The target was a DUF5659 domain-containing protein from Candidatus Roizmanbacteria.

Target sequence: MENTYRTKDLASAAMLIVKGHPMLQMEREAEICFFIFSSEQECERLSDQFFFGEVLVNARDYYEAMNRLKNKIFSYISYGKSHENTHIKQ

Starting nanobody binder, numbered sequentially along its chain: QVQLQESGGGLVQAGGSLRLSCTASGRTKLLGSVGWFRQAPGKEREFVATVQLGSGSTDYADSVKGRFTISRDNAKNTVYLQMNSLKPEDTAVYYCAASIMVNVREEEDFDYWGQGTQVTVSS

All structures and effects described here came from computational prediction of the binding interface, not from measurement.

Ile100Ala/Met101Asp was predicted to bind far more weakly than the starting design, the initial parent sequence, and gave no reliable pose. In CDR3, Ile100 had packed against target Arg68, Leu69 and Lys72, and Met101 against target Met23, Gln25 and Lys72. Shortening one side chain and charging the other probably removed nonpolar packing.

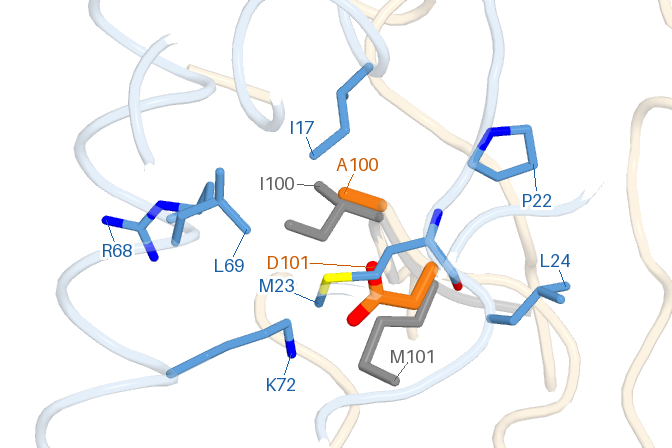
Ile100Ala/Met101Asp overlaid on the parent pose near target Met23, Arg68 and Lys72, with old side chains gray, new ones orange and target residues blue. Throughout, dashed lines are the polar contacts of just the one model drawn; the text counts only contacts that most of the models share.

Following Arg27His/Leu30Tyr/Tyr112Ile, predicted affinity fell sharply relative to the parent sequence. In CDR1, His27 replaced a salt bridge to target Asp61 with a hydrogen bond, while Tyr30 left target Ile17 and Val18 and reached Ala65 and Arg68. Ile112 lacked the tyrosine's hydrogen bond to target Glu64, and binder Ile100 lost its backbone bond to target Met23. These losses may have outweighed the new contacts.

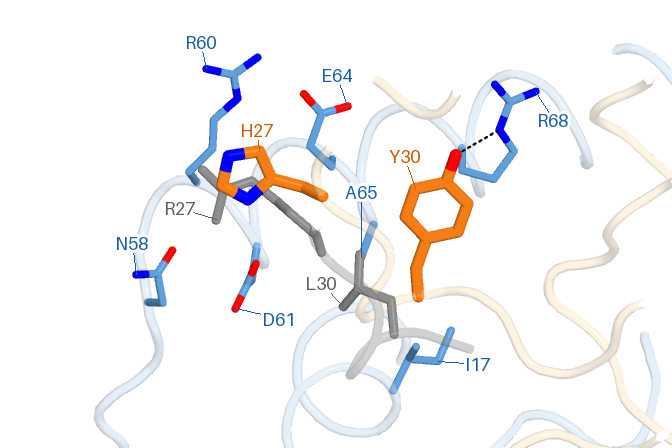
Arg27His and Leu30Tyr near target Asp61, Glu64 and Arg68.

Leu30Ile/Ser99Leu/Asp111Asn was modelled as a far worse binder and could not be placed with confidence. Leu30 had packed on target Ile17, Val18 and Glu64, whereas Ser99 only grazed target Lys72. Neutral asparagine could not reproduce the salt bridge from Asp111 to that lysine, one plausible cause.

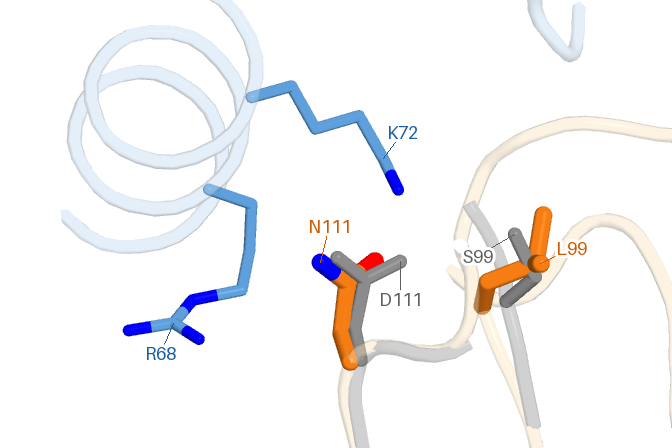
Ser99Leu and Asp111Asn overlaid on the parent pose near target Arg68 and Lys72.

Lys29Phe/Ile100His/Asn103Tyr was much weaker than the parent sequence in the prediction, with no dependable pose. Lys29 had formed a salt bridge with target Asp61, and Asn103 had scarcely reached target Leu24. A polar histidine ring may have fitted poorly where Ile100 lay against target Leu69 and the stems of Arg68 and Lys72.

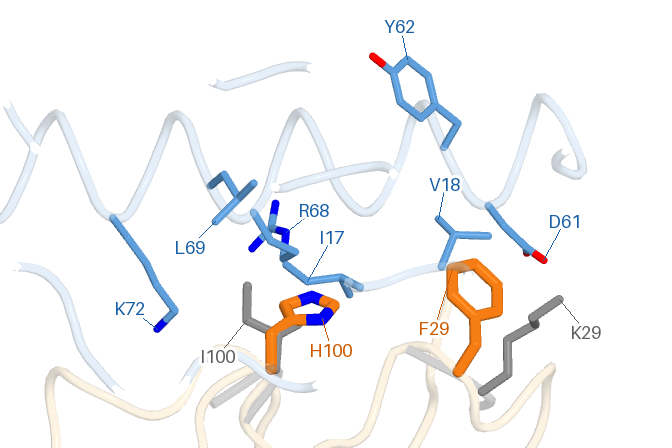
Lys29Phe and Ile100His overlaid on the parent pose near target Val18, Asp61 and Leu69.

With Lys29Phe/Met101Leu/Asn103Tyr, computed affinity increased over the parent sequence. Phe29 gave up the salt bridge but covered target Ile17 and Val18, a hydrophobic patch suited to an aromatic ring, which binder Leu30 vacated. Leu101 kept the methionine's contacts, and Tyr103 packed on target Leu24 and Gln25. Binder Val102 and Tyr103 both gained backbone hydrogen bonds to target Leu24, suggesting closer pairing with that strand, and binder Asp111 added a salt bridge to target Arg68. Because the preceding variant shared two of these mutations, its decline likely reflected His100 or the absence of Leu101. This variant became the parent sequence.

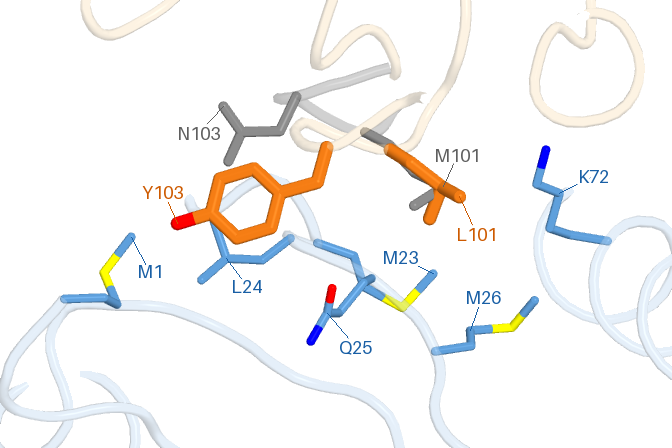
Met101Leu and Asn103Tyr near target Met23, Leu24 and Gln25.

Arg27Ile/Tyr103Asp/Tyr112Phe was expected to be a much poorer binder than its parent, and its pose was unresolved. Ile27 could not keep the salt bridge to target Asp61, and Asp103 put a short, charged group where a ring had covered target Leu24. Phe112 retained the ring that had lain on target Arg68, making it the least likely cause.

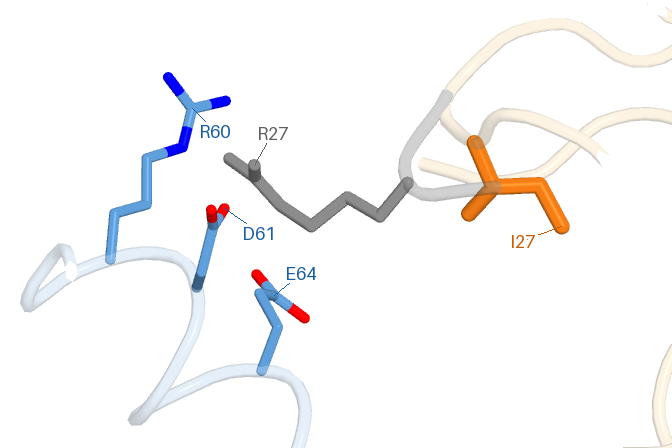
Arg27Ile overlaid on the parent pose near target Arg60, Asp61 and Glu64.

Against the parent sequence, Arg27Trp/Ser99Glu was predicted to be far weaker, and no credible complex emerged. Tryptophan brought a bulky ring to the charged surface of target Arg60, Asp61 and Glu64. Glutamate might have complemented target Lys72, which Ser99 had only brushed, but no such pairing could be established.

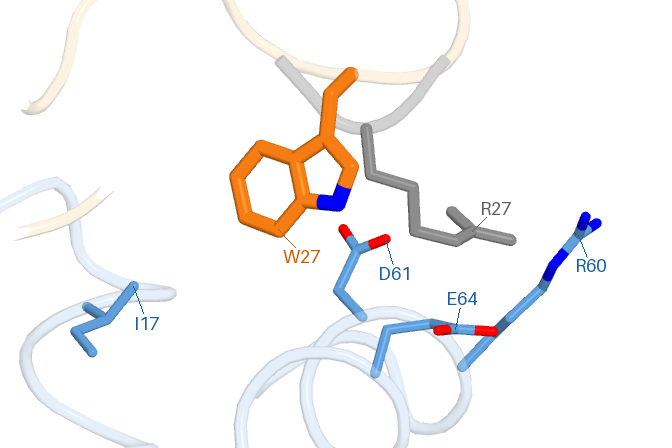
Arg27Trp overlaid on the parent pose near target Arg60, Asp61 and Glu64.

Predicted affinity dropped steeply from the parent level after Arg27Tyr/Leu101Gly/Asp111Gly, leaving the binder's position uncertain. The mutations removed the side chains that formed salt bridges to target Asp61, Arg68 and Lys72 and packed on target Met23 and Gln25. The glycines may also have loosened CDR3.

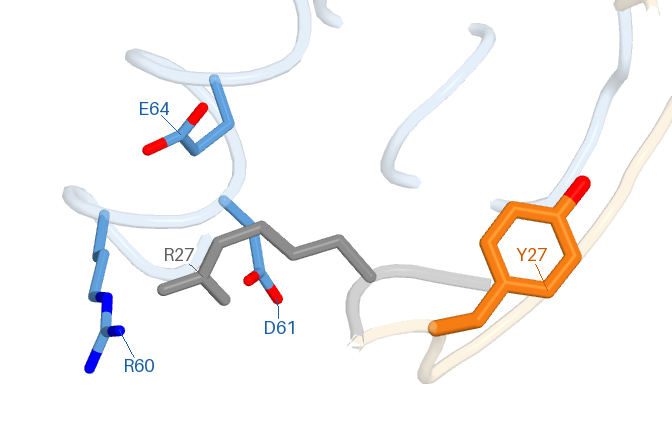
Arg27Tyr overlaid on the parent pose near target Arg60, Asp61 and Glu64.

Leu101Gly/Val102Leu was computed to be a far worse binder than the parent and lacked a reliable pose. Glycine could not replace the leucine's packing on target Met23, Gln25 and Lys72. Val102 had rested on target Pro22 and Leu24 while bonding to the strand's backbone, an extended arrangement that β-branched valine may support better than leucine.

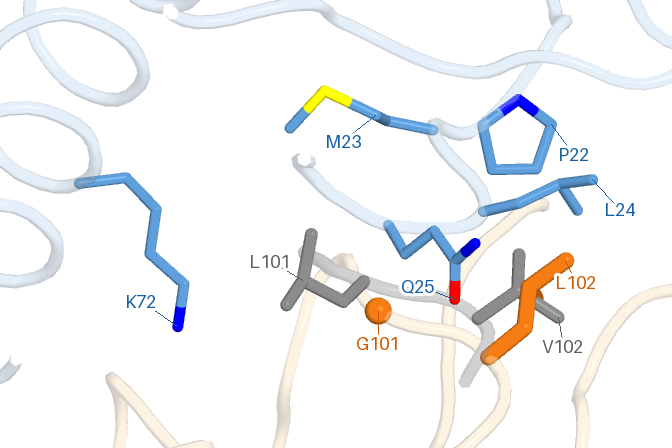
Leu101Gly/Val102Leu overlaid on the parent pose near target Pro22, Met23, Leu24 and Gln25.

Val102Leu/Asp111Lys was much weaker than the parent sequence in the model, again without a trustworthy pose. Lys111 put a positive charge where aspartate had paired with target Arg68 and Lys72. Repulsion was a likely contributor, although it could not be separated from the change at binder position 102.

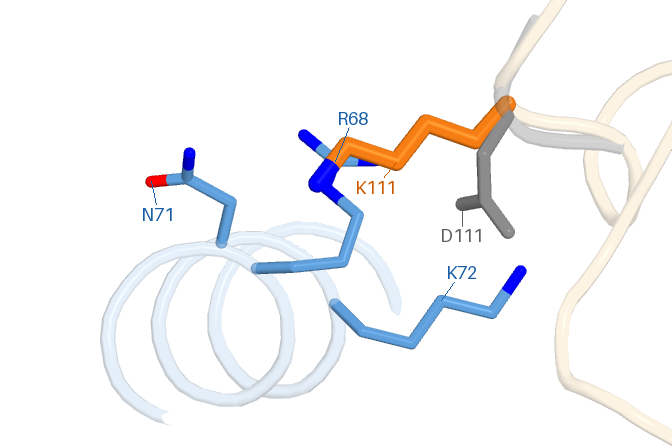
Asp111Lys overlaid on the parent pose near target Arg68, Asn71 and Lys72.

After Glu106Arg/Tyr112Asp, predicted affinity decreased relative to the parent sequence. Glu106 had made no consistent contact, and Arg106 only skimmed target Tyr79. Asp112 exchanged the tyrosine's packing on target Arg68 for a salt bridge. The contacts did not clearly explain the decline, though an exposed ion pair may be worth less than an aromatic ring against arginine.

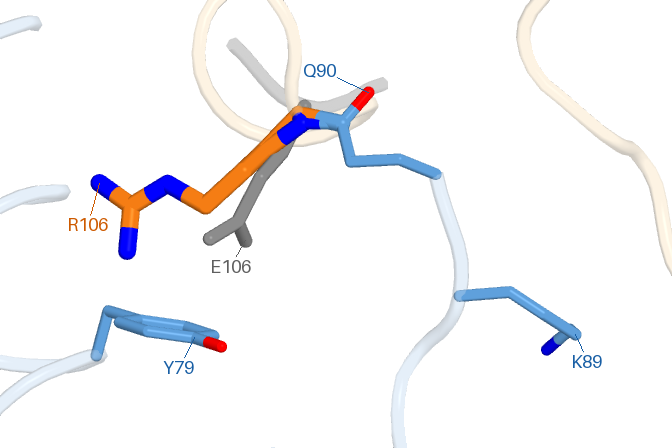
Glu106Arg near target Tyr79, Lys89 and Gln90.

Arg27Trp/Val102Tyr/Asp111Tyr was modelled as a much poorer binder than the parent, with no well-defined pose. Aromatic rings replaced the charged partners of target Asp61, Arg68 and Lys72, as well as the compact valine beside target Pro22 and Leu24. Lost charge pairing and crowding could both have contributed.

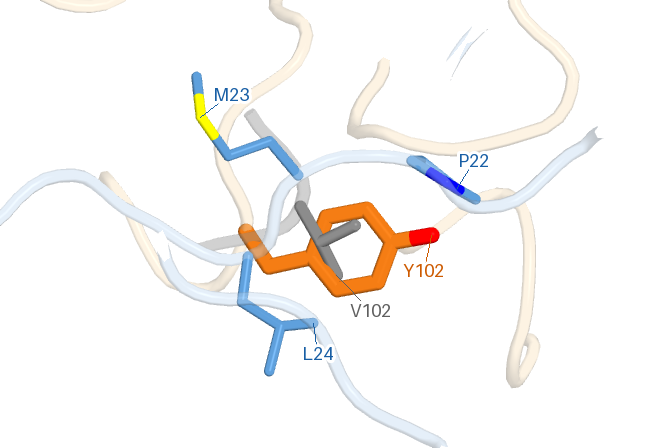
Val102Tyr overlaid on the parent pose near target Pro22, Met23 and Leu24.

Compared with the parent sequence, Phe29Arg/Gly32Phe/Tyr103Ile was predicted to bind far more weakly. Arg29 formed a salt bridge with target Asp61 and a hydrogen bond to the backbone of target Val18, but lost the ring's hydrophobic packing. Phe32 packed on target Pro22, which glycine had hardly reached, and Ile103 kept target Leu24 but lost Gln25. The pose shifted, and binder Asp111 lost its salt bridge to target Arg68. The new contacts apparently did not compensate.

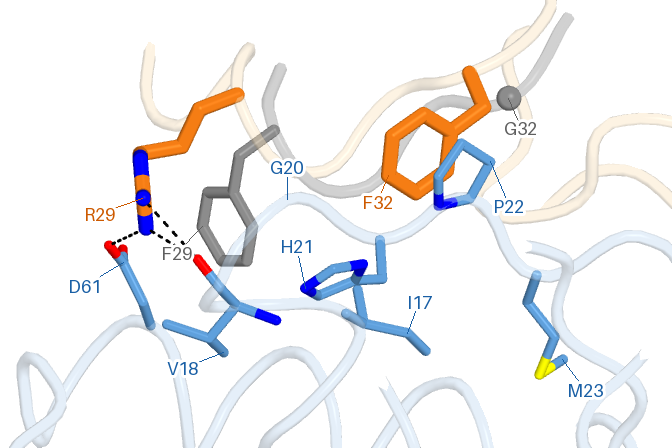
Phe29Arg and Gly32Phe near target Val18, Pro22 and Asp61.

Following Arg27Gln/Glu108Val, computed affinity rose above that of the parent sequence. Gln27 still packed on target Glu64 and, although it lost the salt bridge to target Asp61, no longer held a positive charge near target Arg60. Val108 packed on target Tyr76 and Tyr79, where glutamate had made only glancing contacts with Lys72 and Tyr79. Binder Leu101 also reached target Tyr76, and binder Asp109 hydrogen-bonded to it. Reduced repulsion and nonpolar packing on the tyrosines could each have helped. This variant became the parent sequence.

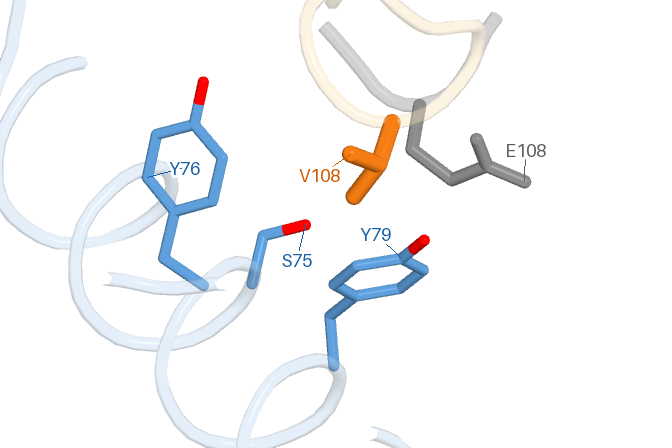
Glu108Val near target Ser75, Tyr76 and Tyr79.

Leu30Asn/Leu101Arg/Phe110Ala was expected to be a far worse binder than this parent and could not be positioned reliably. Leu30 had packed on target Ala65, and Phe110 had lightly touched target Lys72. Arg101 introduced a positive charge beside that lysine, in a site bordered by target Met23 and Tyr76 that probably preferred a nonpolar group.

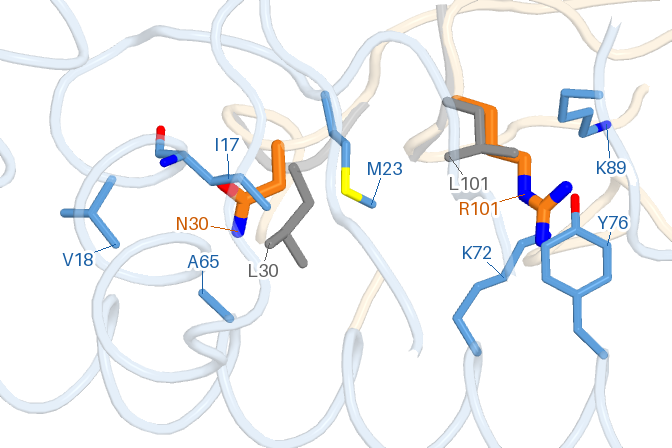
Leu30Asn and Leu101Arg overlaid on the parent pose near target Met23, Ala65, Lys72 and Tyr76.

Ile100Arg/Phe110Gln/Asp111Tyr was much weaker than the parent sequence in the prediction and yielded no convincing pose. Arg100 added positive charge where isoleucine had packed on target Met23, Arg68 and Lys72, while Tyr111 removed the acid paired with that lysine. Both changes likely clashed with this basic surface, and the effect of Gln110 at its edge was unclear.

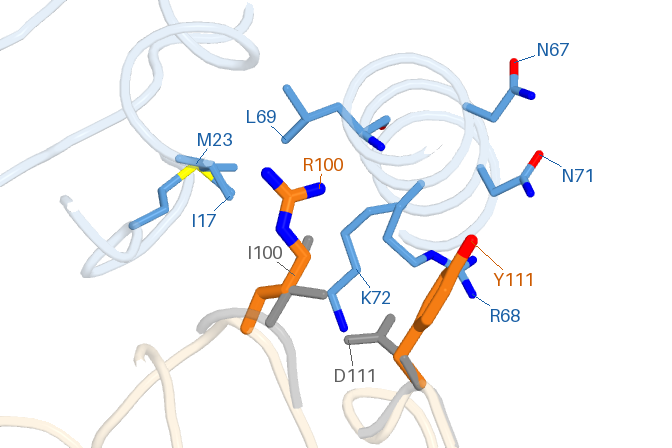
Ile100Arg and Asp111Tyr overlaid on the parent pose near target Met23, Arg68 and Lys72.

The best design overall carried Arg27Gln/Lys29Phe/Met101Leu/Asn103Tyr/Glu108Val. It had a confidently modelled interface and was predicted to bind far better than the starting design.

Final sequence: QVQLQESGGGLVQAGGSLRLSCTASGQTFLLGSVGWFRQAPGKEREFVATVQLGSGSTDYADSVKGRFTISRDNAKNTVYLQMNSLKPEDTAVYYCAASILVYVREEVDFDYWGQGTQVTVSS

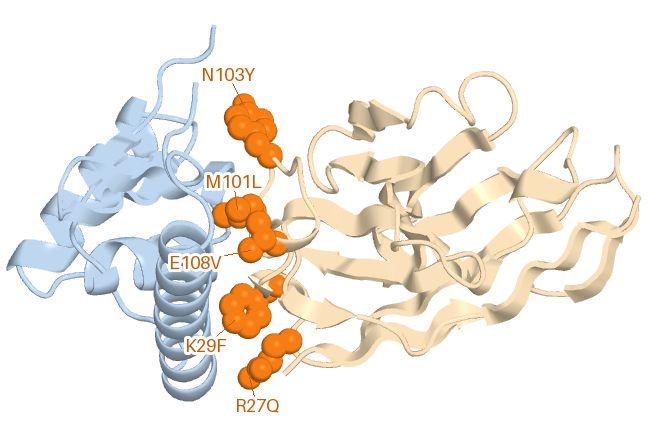
The final complex, with the target pale blue, the binder pale orange and side chains that differ from the start shown as orange spheres.

Every variant combined mutations, so preferences at single positions remained inferences. The predictions favored a CDR3 paired through its backbone with target Met23 and Leu24, with aliphatic side chains at binder positions 100 and 101, a compact valine at 102 and tyrosine at 103. Target Arg68 and Lys72 were best matched by binder Asp111, with Tyr112 against the arginine, and target Tyr76 and Tyr79 by a small nonpolar residue at 108. In CDR1, the predictions favored phenylalanine at 29 over target Ile17 and Val18, leucine at 30 beside target Ala65, and neutral, polar glutamine at 27. They disfavored variants that shrank or charged binder positions 100 and 101, enlarged 102, removed the acid at 111 or placed a ring at 27.